# Edits to a nanobody at its interface with PaaD

The starting design was a 114-residue nanobody (VHH) modelled against the phenylacetic acid degradation protein PaaD from Alphaproteobacteria. All structures and binding effects described here were computed, not measured, and may be mistaken.

Target sequence, possibly a single domain: MTPKERAEKSAYAMWASDRASQWVGIELQDIDEGFARLTLCLKAHHCNGHGIGHGGITFLLADSAFAFACNSRNQITVAMHNMISFLNPTHEGDILIAEARETSLNGKNGIYDVRVMNQHNEVVAEMRGMSRAIKGQVFQD

Starting design: QVQLVESGGGLVQAGGSLRLSCAASGSITSLDNAGWYRQAPGKQRELVAAIIGKGYILYADSVKGRFTLSRDNAKNTVYLQMNSLKPEDTAVYYCNVLDGGSYWGQGTQVTVSS

Here is the predicted structure of the unmutated complex.
């Protein structure tokens, strides 16, 4: 099994029970070892009381991309700490693209950077996620 | 109650083709996470092809370029078109759907003679 195949099988298993990502409208675009690309098309119900995209929705998208990336080695892995910076507002009709990339892996602890861009290639958020591998496999091999 | 029914298996000569179908019934209304596994005698069940979400499709390296996965959401059916079949493709093929739980069909035998 190649690293790519392992990442794809992990994503297959994770997607089934990721009701939050599905409910919001997130879609998986790409997966590899330590990497995930997810998208979300913003709708009116993703906007806050100021009429712009809700930061919590952007954070959920980034967190979901982080989750797929950090579980891509078939080891159940959970978030320990996430910090997001919102750099530009988002608007209804935007297509948000989150890319999570592993930057460090030391034993059970991982560090991932997630960049969220819109359809115009403008960076709307940056998140650093810190992960911890726990007992168990995402899928049984 | 969820039920998956595979069809289209059988005996075929090497180089031949088969098309597997998996019809889902019951409470399944989406095939966002569906695919095919296979199990040869004495081997572990392996993922052959799957759909994740709206349109990400994966294939095992051993079948890439020979097998094509598709779905018809209106009929709640997933298809596996298997071309250029080889004896090593001989296995029981299982449909799998992940929708709040893991659902499996009973399997359909594919036998490829040399």
């Amino acid at each position: 099994m190649t690293p790519k195949e392992r990442a794809e099988k992990s994503a297959y298993a994770m997607w089934a029970s990721d009701r939050a990502s599905q409910w919001v409208g997130i879609e998986l675009q790409d997966i590899d070892e330590g990497f995930a690309r997810l998208t979300l098309c913003l709708k009116a119900h993703h906007c806050n009381g100021h009429g712009i995209g809700h930061g919590g929705i952007t954070f959920l998208l980034a967190d979901s991309a982080f989750a797929f990336a950090c579980n891509s080695r078939n080891q159940i892995t959970v978030a320990m700490h996430n910090m997001i910076s919102f750099l530009n507002p988002t608007h209804e009709g935007d297509i948000l693209i989150a890319e999570a990339r592993e930057t460090s892996l030391n034993g059970k602890n991982g560090i991932y950077d997630v960049r969220v861009m819109n359809q115009h290639n403008e960076v709307v958020a940056e998140m650093r996620g810190m992960s911890r591998a726990i007992k168990g496999q995402v899928f049984q091999d | 109650q969820v039920q998956l029914v595979e069809s289209g298996g059988g005996l075929v000569q090497a180089g031949g083709s088969l098309r597997l179908s998996c019809a889902a019934s019951g409470s399944i209304t989406s095939l966002d996470n569906a695919g095919w596994y296979r199990q040869a005698p004495g081997k572990q069940r392996e993922l052959v092809a799957a759909i994740i979400g709206k349109g990400y499709i994966l294939y095992a390296d051993s079948v890439k370029g020979r097998f094509t996965l598709s779905r018809d959401n209106a009929k709640n059916t997933v298809y596996l078109q298997m071309n250029s079949l080889k004896p090593e493709d001989t296995a029981v093929y299982y449909c799998n759907v992940l929708d709040g739980g893991s659902y499996w069909g009973q399997g359909t035998q594919v036998t490829v003679s040399s």

Residues are numbered sequentially along each chain, not by an antibody scheme. The binder sat across a target helix and a neighboring strand. On the helix, target Y12 was surrounded by binder N33, Y37, A50, I52 and L98, and accepted or donated hydrogen bonds with binder N33 and N96. Binder Y56 bridged the two elements, hydrogen-bonding to target E8 while lying against strand residues L28 to I31.

## CDR1 and CDR2 across the helix and strand

The first candidate combined N33I in CDR1 with Y56F in CDR2, and the predicted effect was strongly negative. Binder N33 had hydrogen-bonded to the backbone of target Y12, and binder Y56 to target E8. Both replacements lack polar side-chain groups, which may explain why no reliable binding arrangement emerged, although neither edit was tested alone.

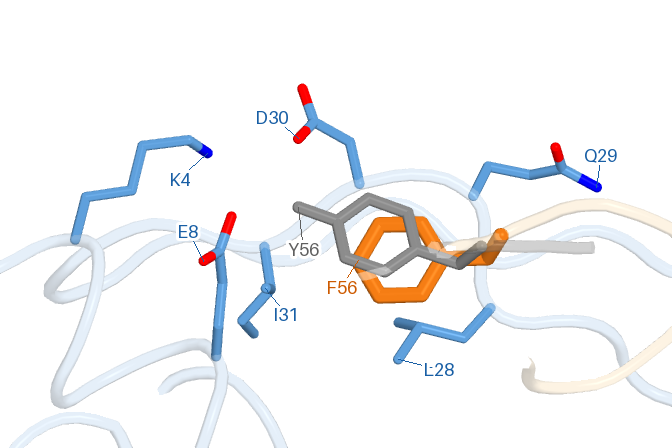
Y56F near target E8 and L28 to I31, with the old side chain in gray, the new one in orange and target residues in blue. Dashes in these pictures mark polar contacts in a single prediction; some don't hold up in repeat predictions, and the text doesn't count them.

I52Y with Y56H, both in CDR2, was computed to be unfavorable. Binder I52 had nestled among target A11, Y12, W15 and L28, where tyrosine may be too bulky, and histidine may not span helix and strand as binder Y56 had. The candidate could not be placed with confidence, so both explanations remained tentative.

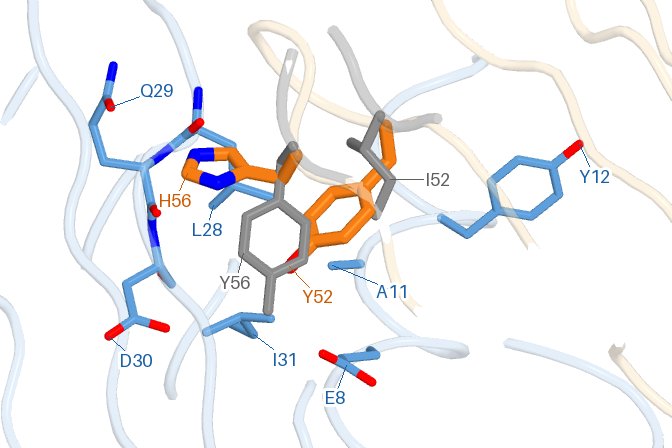
I52Y and Y56H overlaid on the earlier pose, with target E8, A11, Y12 and L28 to I31.

Pairing G53S with Y56F had a strongly negative predicted effect. Binder G53 had only grazed target W15, and the edited complex was too uncertain to interpret. Loss of the tyrosine hydroxyl was again a plausible cause, but serine could also have disturbed the CDR2 backbone.

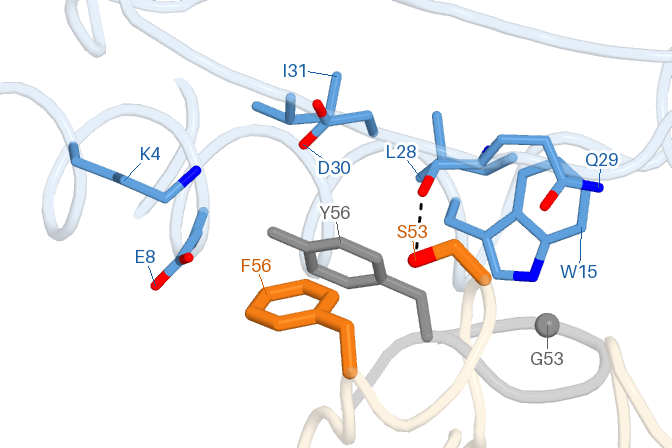
Y56F and G53S with target E8, W15 and L28 to I31.

G53L and K54R together were computed to be highly unfavorable. Binder K54 had rested against target E27, and no dependable placement was found after the edits. Arginine preserves the charge, so its broader tip or the loss of a flexible glycine may have mattered. The starting design remained the incumbent.

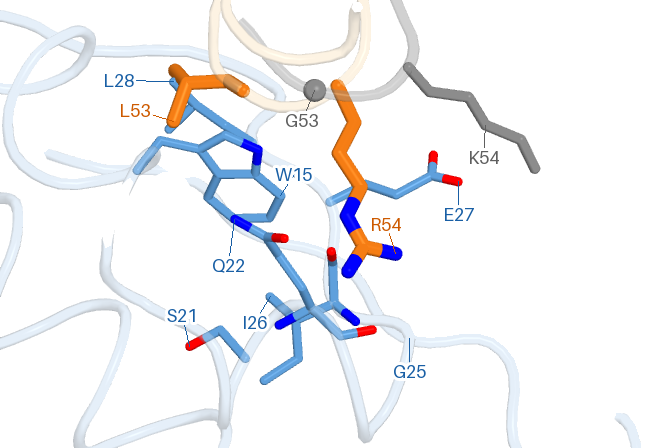
G53L and K54R superimposed on the earlier pose, near target W15, Q22, E27 and L28.

## The flanks of CDR1 and CDR2

For A34V in CDR1 with G55R in CDR2, the predicted effect was positive. Binder position 34 made only glancing contact with target Y12 before and after. Binder G55 had lacked a steady partner, whereas arginine formed a salt bridge with target E27 and a hydrogen bond to target T39. Binder D61 also gained a hydrogen bond to target T2. A long cationic side chain suits this acidic strand, although its contribution was not separated from that of the valine. Both edits were carried forward.

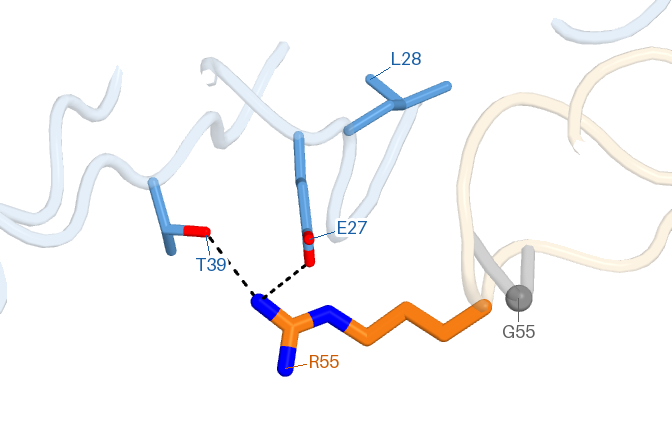
G55R with target E27, L28 and T39.

Adding S30N in CDR1 and L58Y in CDR2 was computed to be highly favorable. Binder position 30 had no lasting target contact in either form, and tyrosine lay against target E8 as leucine had, so the direct contacts explained little. Elsewhere, binder G53 gained a main-chain hydrogen bond with target L28, binder N33 recovered its bond to the target Y12 backbone, and binder I52 reached target E8. Binder L47, I52 and Y56 lost contact with target Y12, W15 and Q29, respectively. The loops may have settled into a better fit. This candidate became the incumbent.

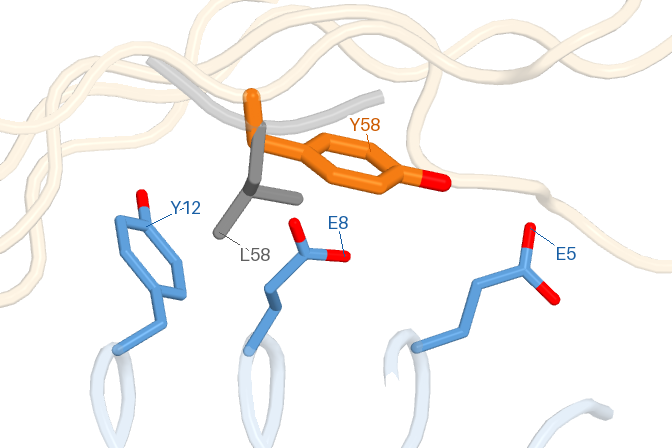
L58Y with target E5, E8 and Y12.

## Positions facing target E8, Y12 and W15

The predicted effect of N33T with Y56L was strongly negative. In the incumbent, binder Y56 hydrogen-bonded to target E8 and, through its backbone, to target L28. Leucine offers neither ring nor hydroxyl, and threonine may be too short to replace asparagine at target Y12. No trustworthy complex was available to check either idea.

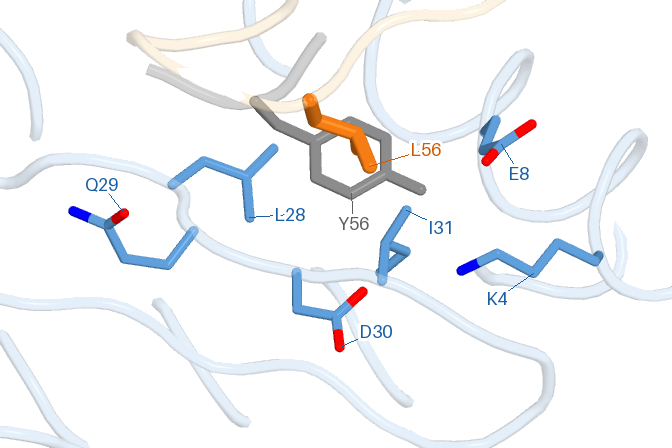
Y56L beside target K4, E8 and L28 to I31.

N33D, combined with G100L in CDR3, was computed to be highly unfavorable. Binder N33 and G100 had bonded to the backbones of target Y12 and A16, respectively. Aspartate resembles asparagine in shape but is charged and cannot ordinarily donate a side-chain hydrogen bond, while leucine restricts a backbone more than glycine. Either could account for the lack of a well-defined complex.

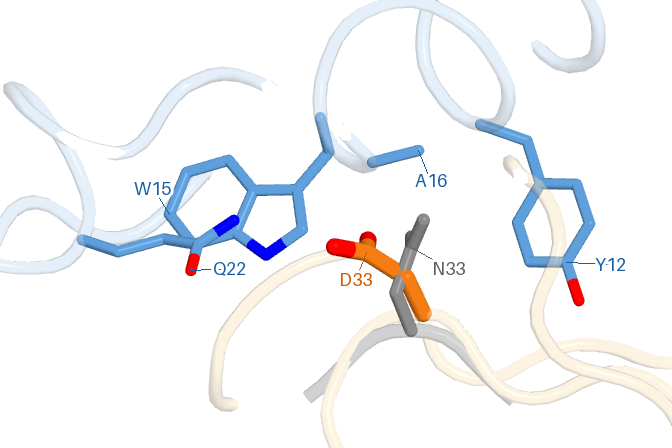
N33D laid onto the earlier pose, with target Y12, W15, A16 and Q22.

V34I with Y56S gave a negative predicted effect. Binder position 34 still only brushed target Y12. Serine touched target E8 and hydrogen-bonded to target D30, but lost the tyrosine's bond to target E8 and its broad coverage of the strand. The binder shifted, separating its N33 from target Y12, breaking the bond between its G53 and target L28, and bringing its D32 near the similarly charged target E27. The aromatic ring may therefore have helped fix the orientation.

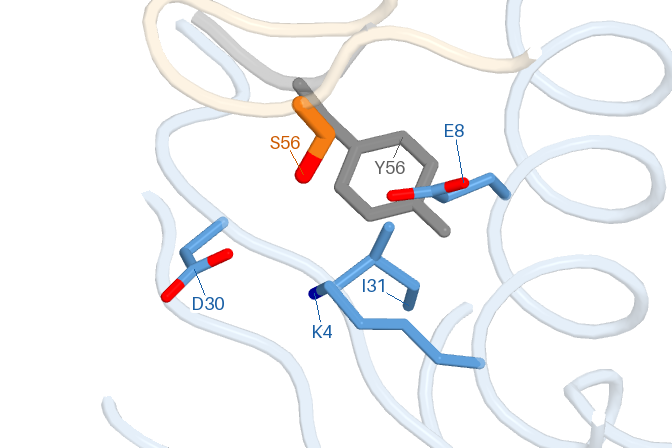
Y56S with target K4, E8, D30 and I31, the old binder overlaid on the new pose.

The candidate carrying R55K in CDR2 and L98I in CDR3 was computed to be unfavorable. Binder R55 only skimmed target E27 and L28 in the incumbent, and lysine settled against target E27. Isoleucine retained contact with target Y12 and added target A16, but binder G100 lost its backbone bond to that alanine. Branching near the main chain may have displaced CDR3, though the lysine could also have contributed.

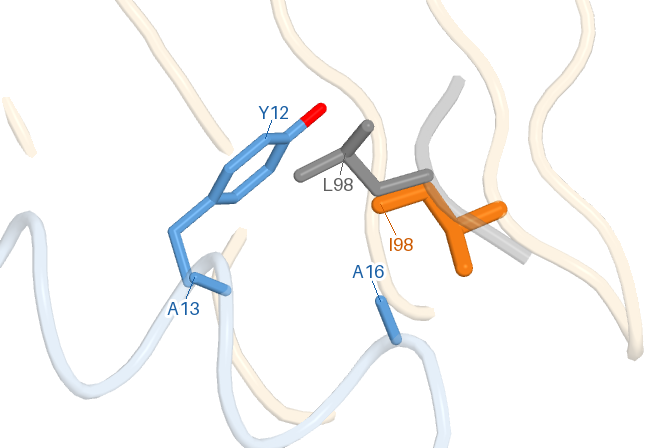
L98I beside target Y12, A13 and A16.

Within CDR1, D32T and N33K had a strongly negative predicted effect. Binder D32 had leaned on target W15, whereas threonine found no stable partner. Lysine merely grazed target W15 and Q22, giving up the asparagine's hold on target Y12. Both CDR2 backbone bonds to target L28 disappeared, as did the salt bridge from binder D99 to target R19. New contacts with target E27 and Q29 apparently did not compensate.

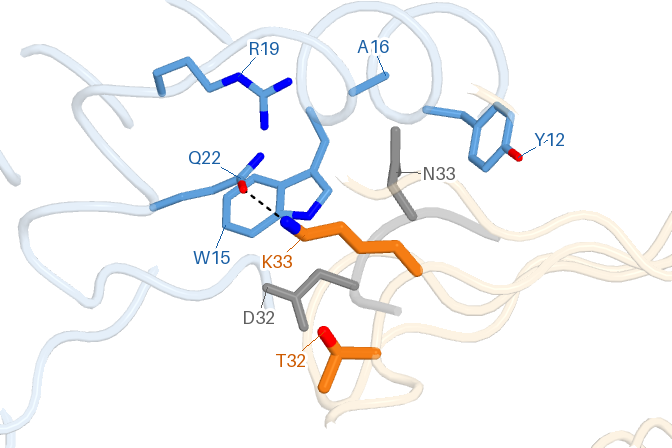
N33K and D32T with target Y12, W15, A16, R19 and Q22.

V34N together with Y56R was computed to be highly unfavorable. Binder V34 had scarcely met the target, so a polar replacement may have acted through the nanobody's own fold. Arginine might complement target E8 and D30, but would probably cover target L28 and I31 less well than tyrosine. The new contacts could not be established.

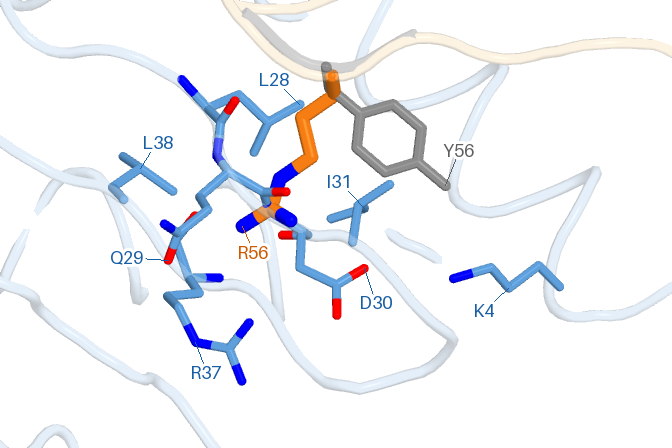
Y56R superimposed on the earlier pose, near target K4, L28 to I31, R37 and L38.

## CDR3 and the surroundings of target W15

For D99L and G100F, both in CDR3, the predicted effect was strongly negative. Binder D99 had held target R19 through a salt bridge and a backbone hydrogen bond, next to the bond from binder G100 to target A16. No convincing placement survived the edits, plausibly because they removed the charge pairing and crowded a close backbone approach.

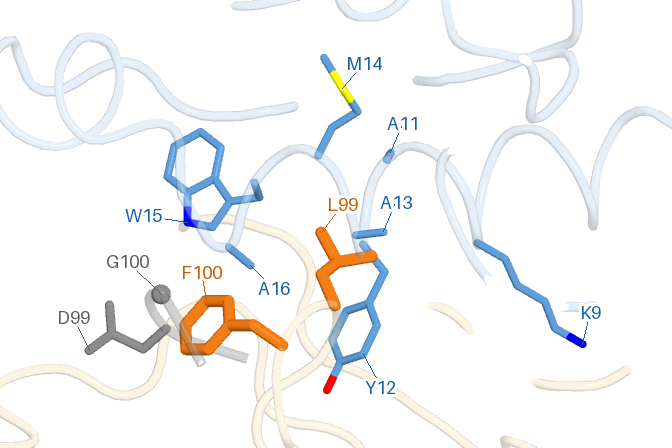
D99L and G100F overlaid on the earlier pose, with target K9 and A11 to A16.

G53M with L98Q was computed to be unfavorable. Methionine kept the glycine's backbone bond to target L28 and packed among target W15, E27, L28, L38 and F68. Glutamine touched target A16 as well as Y12, and binder L47 regained contact with that tyrosine. However, binder Y56 lost its backbone bond to target L28. That loss, or a polar amide against target Y12, may have outweighed the added packing.

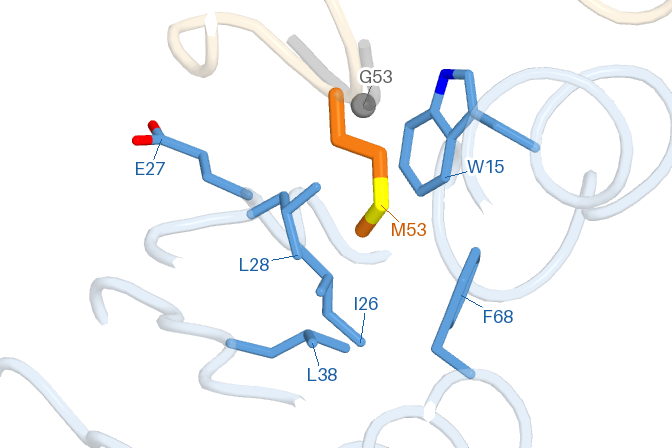
G53M among target W15, I26, E27, L28, L38 and F68.

Combining N33L with G100Y produced a strongly negative predicted effect. Leucine approximates asparagine in size but cannot make its bond to the target Y12 backbone, and tyrosine may not fit where glycine approached target A16. The binder's placement was uncertain, and the incumbent was retained.

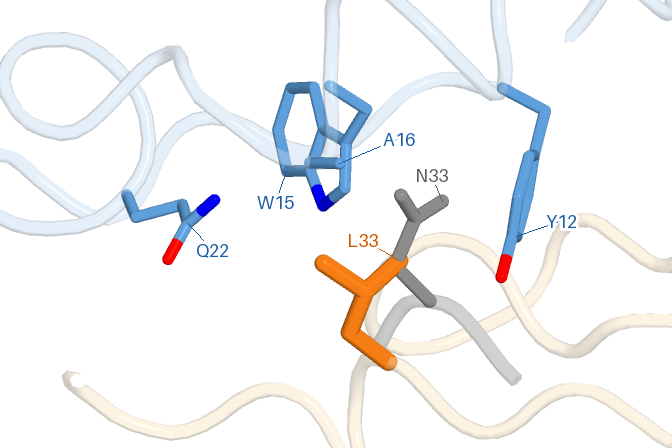
N33L with target Y12, W15, A16 and Q22.

## The interface as a whole

The best design carried S30N, A34V, G55R and L58Y. It was computed to be far more favorable than the start, and its interface was predicted with confidence.

Final design: QVQLVESGGGLVQAGGSLRLSCAASGSITNLDNVGWYRQAPGKQRELVAAIIGKRYIYYADSVKGRFTLSRDNAKNTVYLQMNSLKPEDTAVYYCNVLDGGSYWGQGTQVTVSS

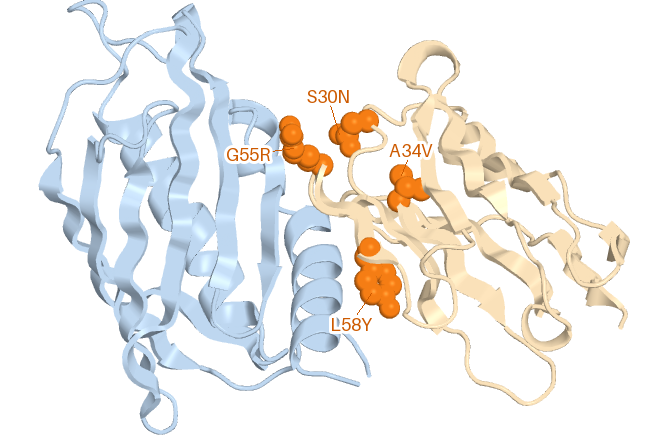
The final complex, with the target in pale blue, the binder in pale orange and side chains that differ from the start as orange spheres.

The predictions favored a binder that enclosed target Y12 while bonding to the backbone of target L28. On the helix, this meant an amide at binder N33, aliphatic side chains at I52 and L98, and hydrogen bonding from N96, which was never varied. On the strand, it meant glycine at binder position 53 and tyrosine at 56, whose hydroxyl could also reach target E8. Acidic D99 and small G100 in the binder suited target R19 and A16. Arginine at binder position 55 and tyrosine at 58 were favored alongside V34 and N30, respectively.

The predictions argued against replacing binder N33 or Y56 and against adding side chains at G53 or G100, although paired edits left each individual cost uncertain. Extra packing was not favored when it came with the loss of backbone hydrogen bonds.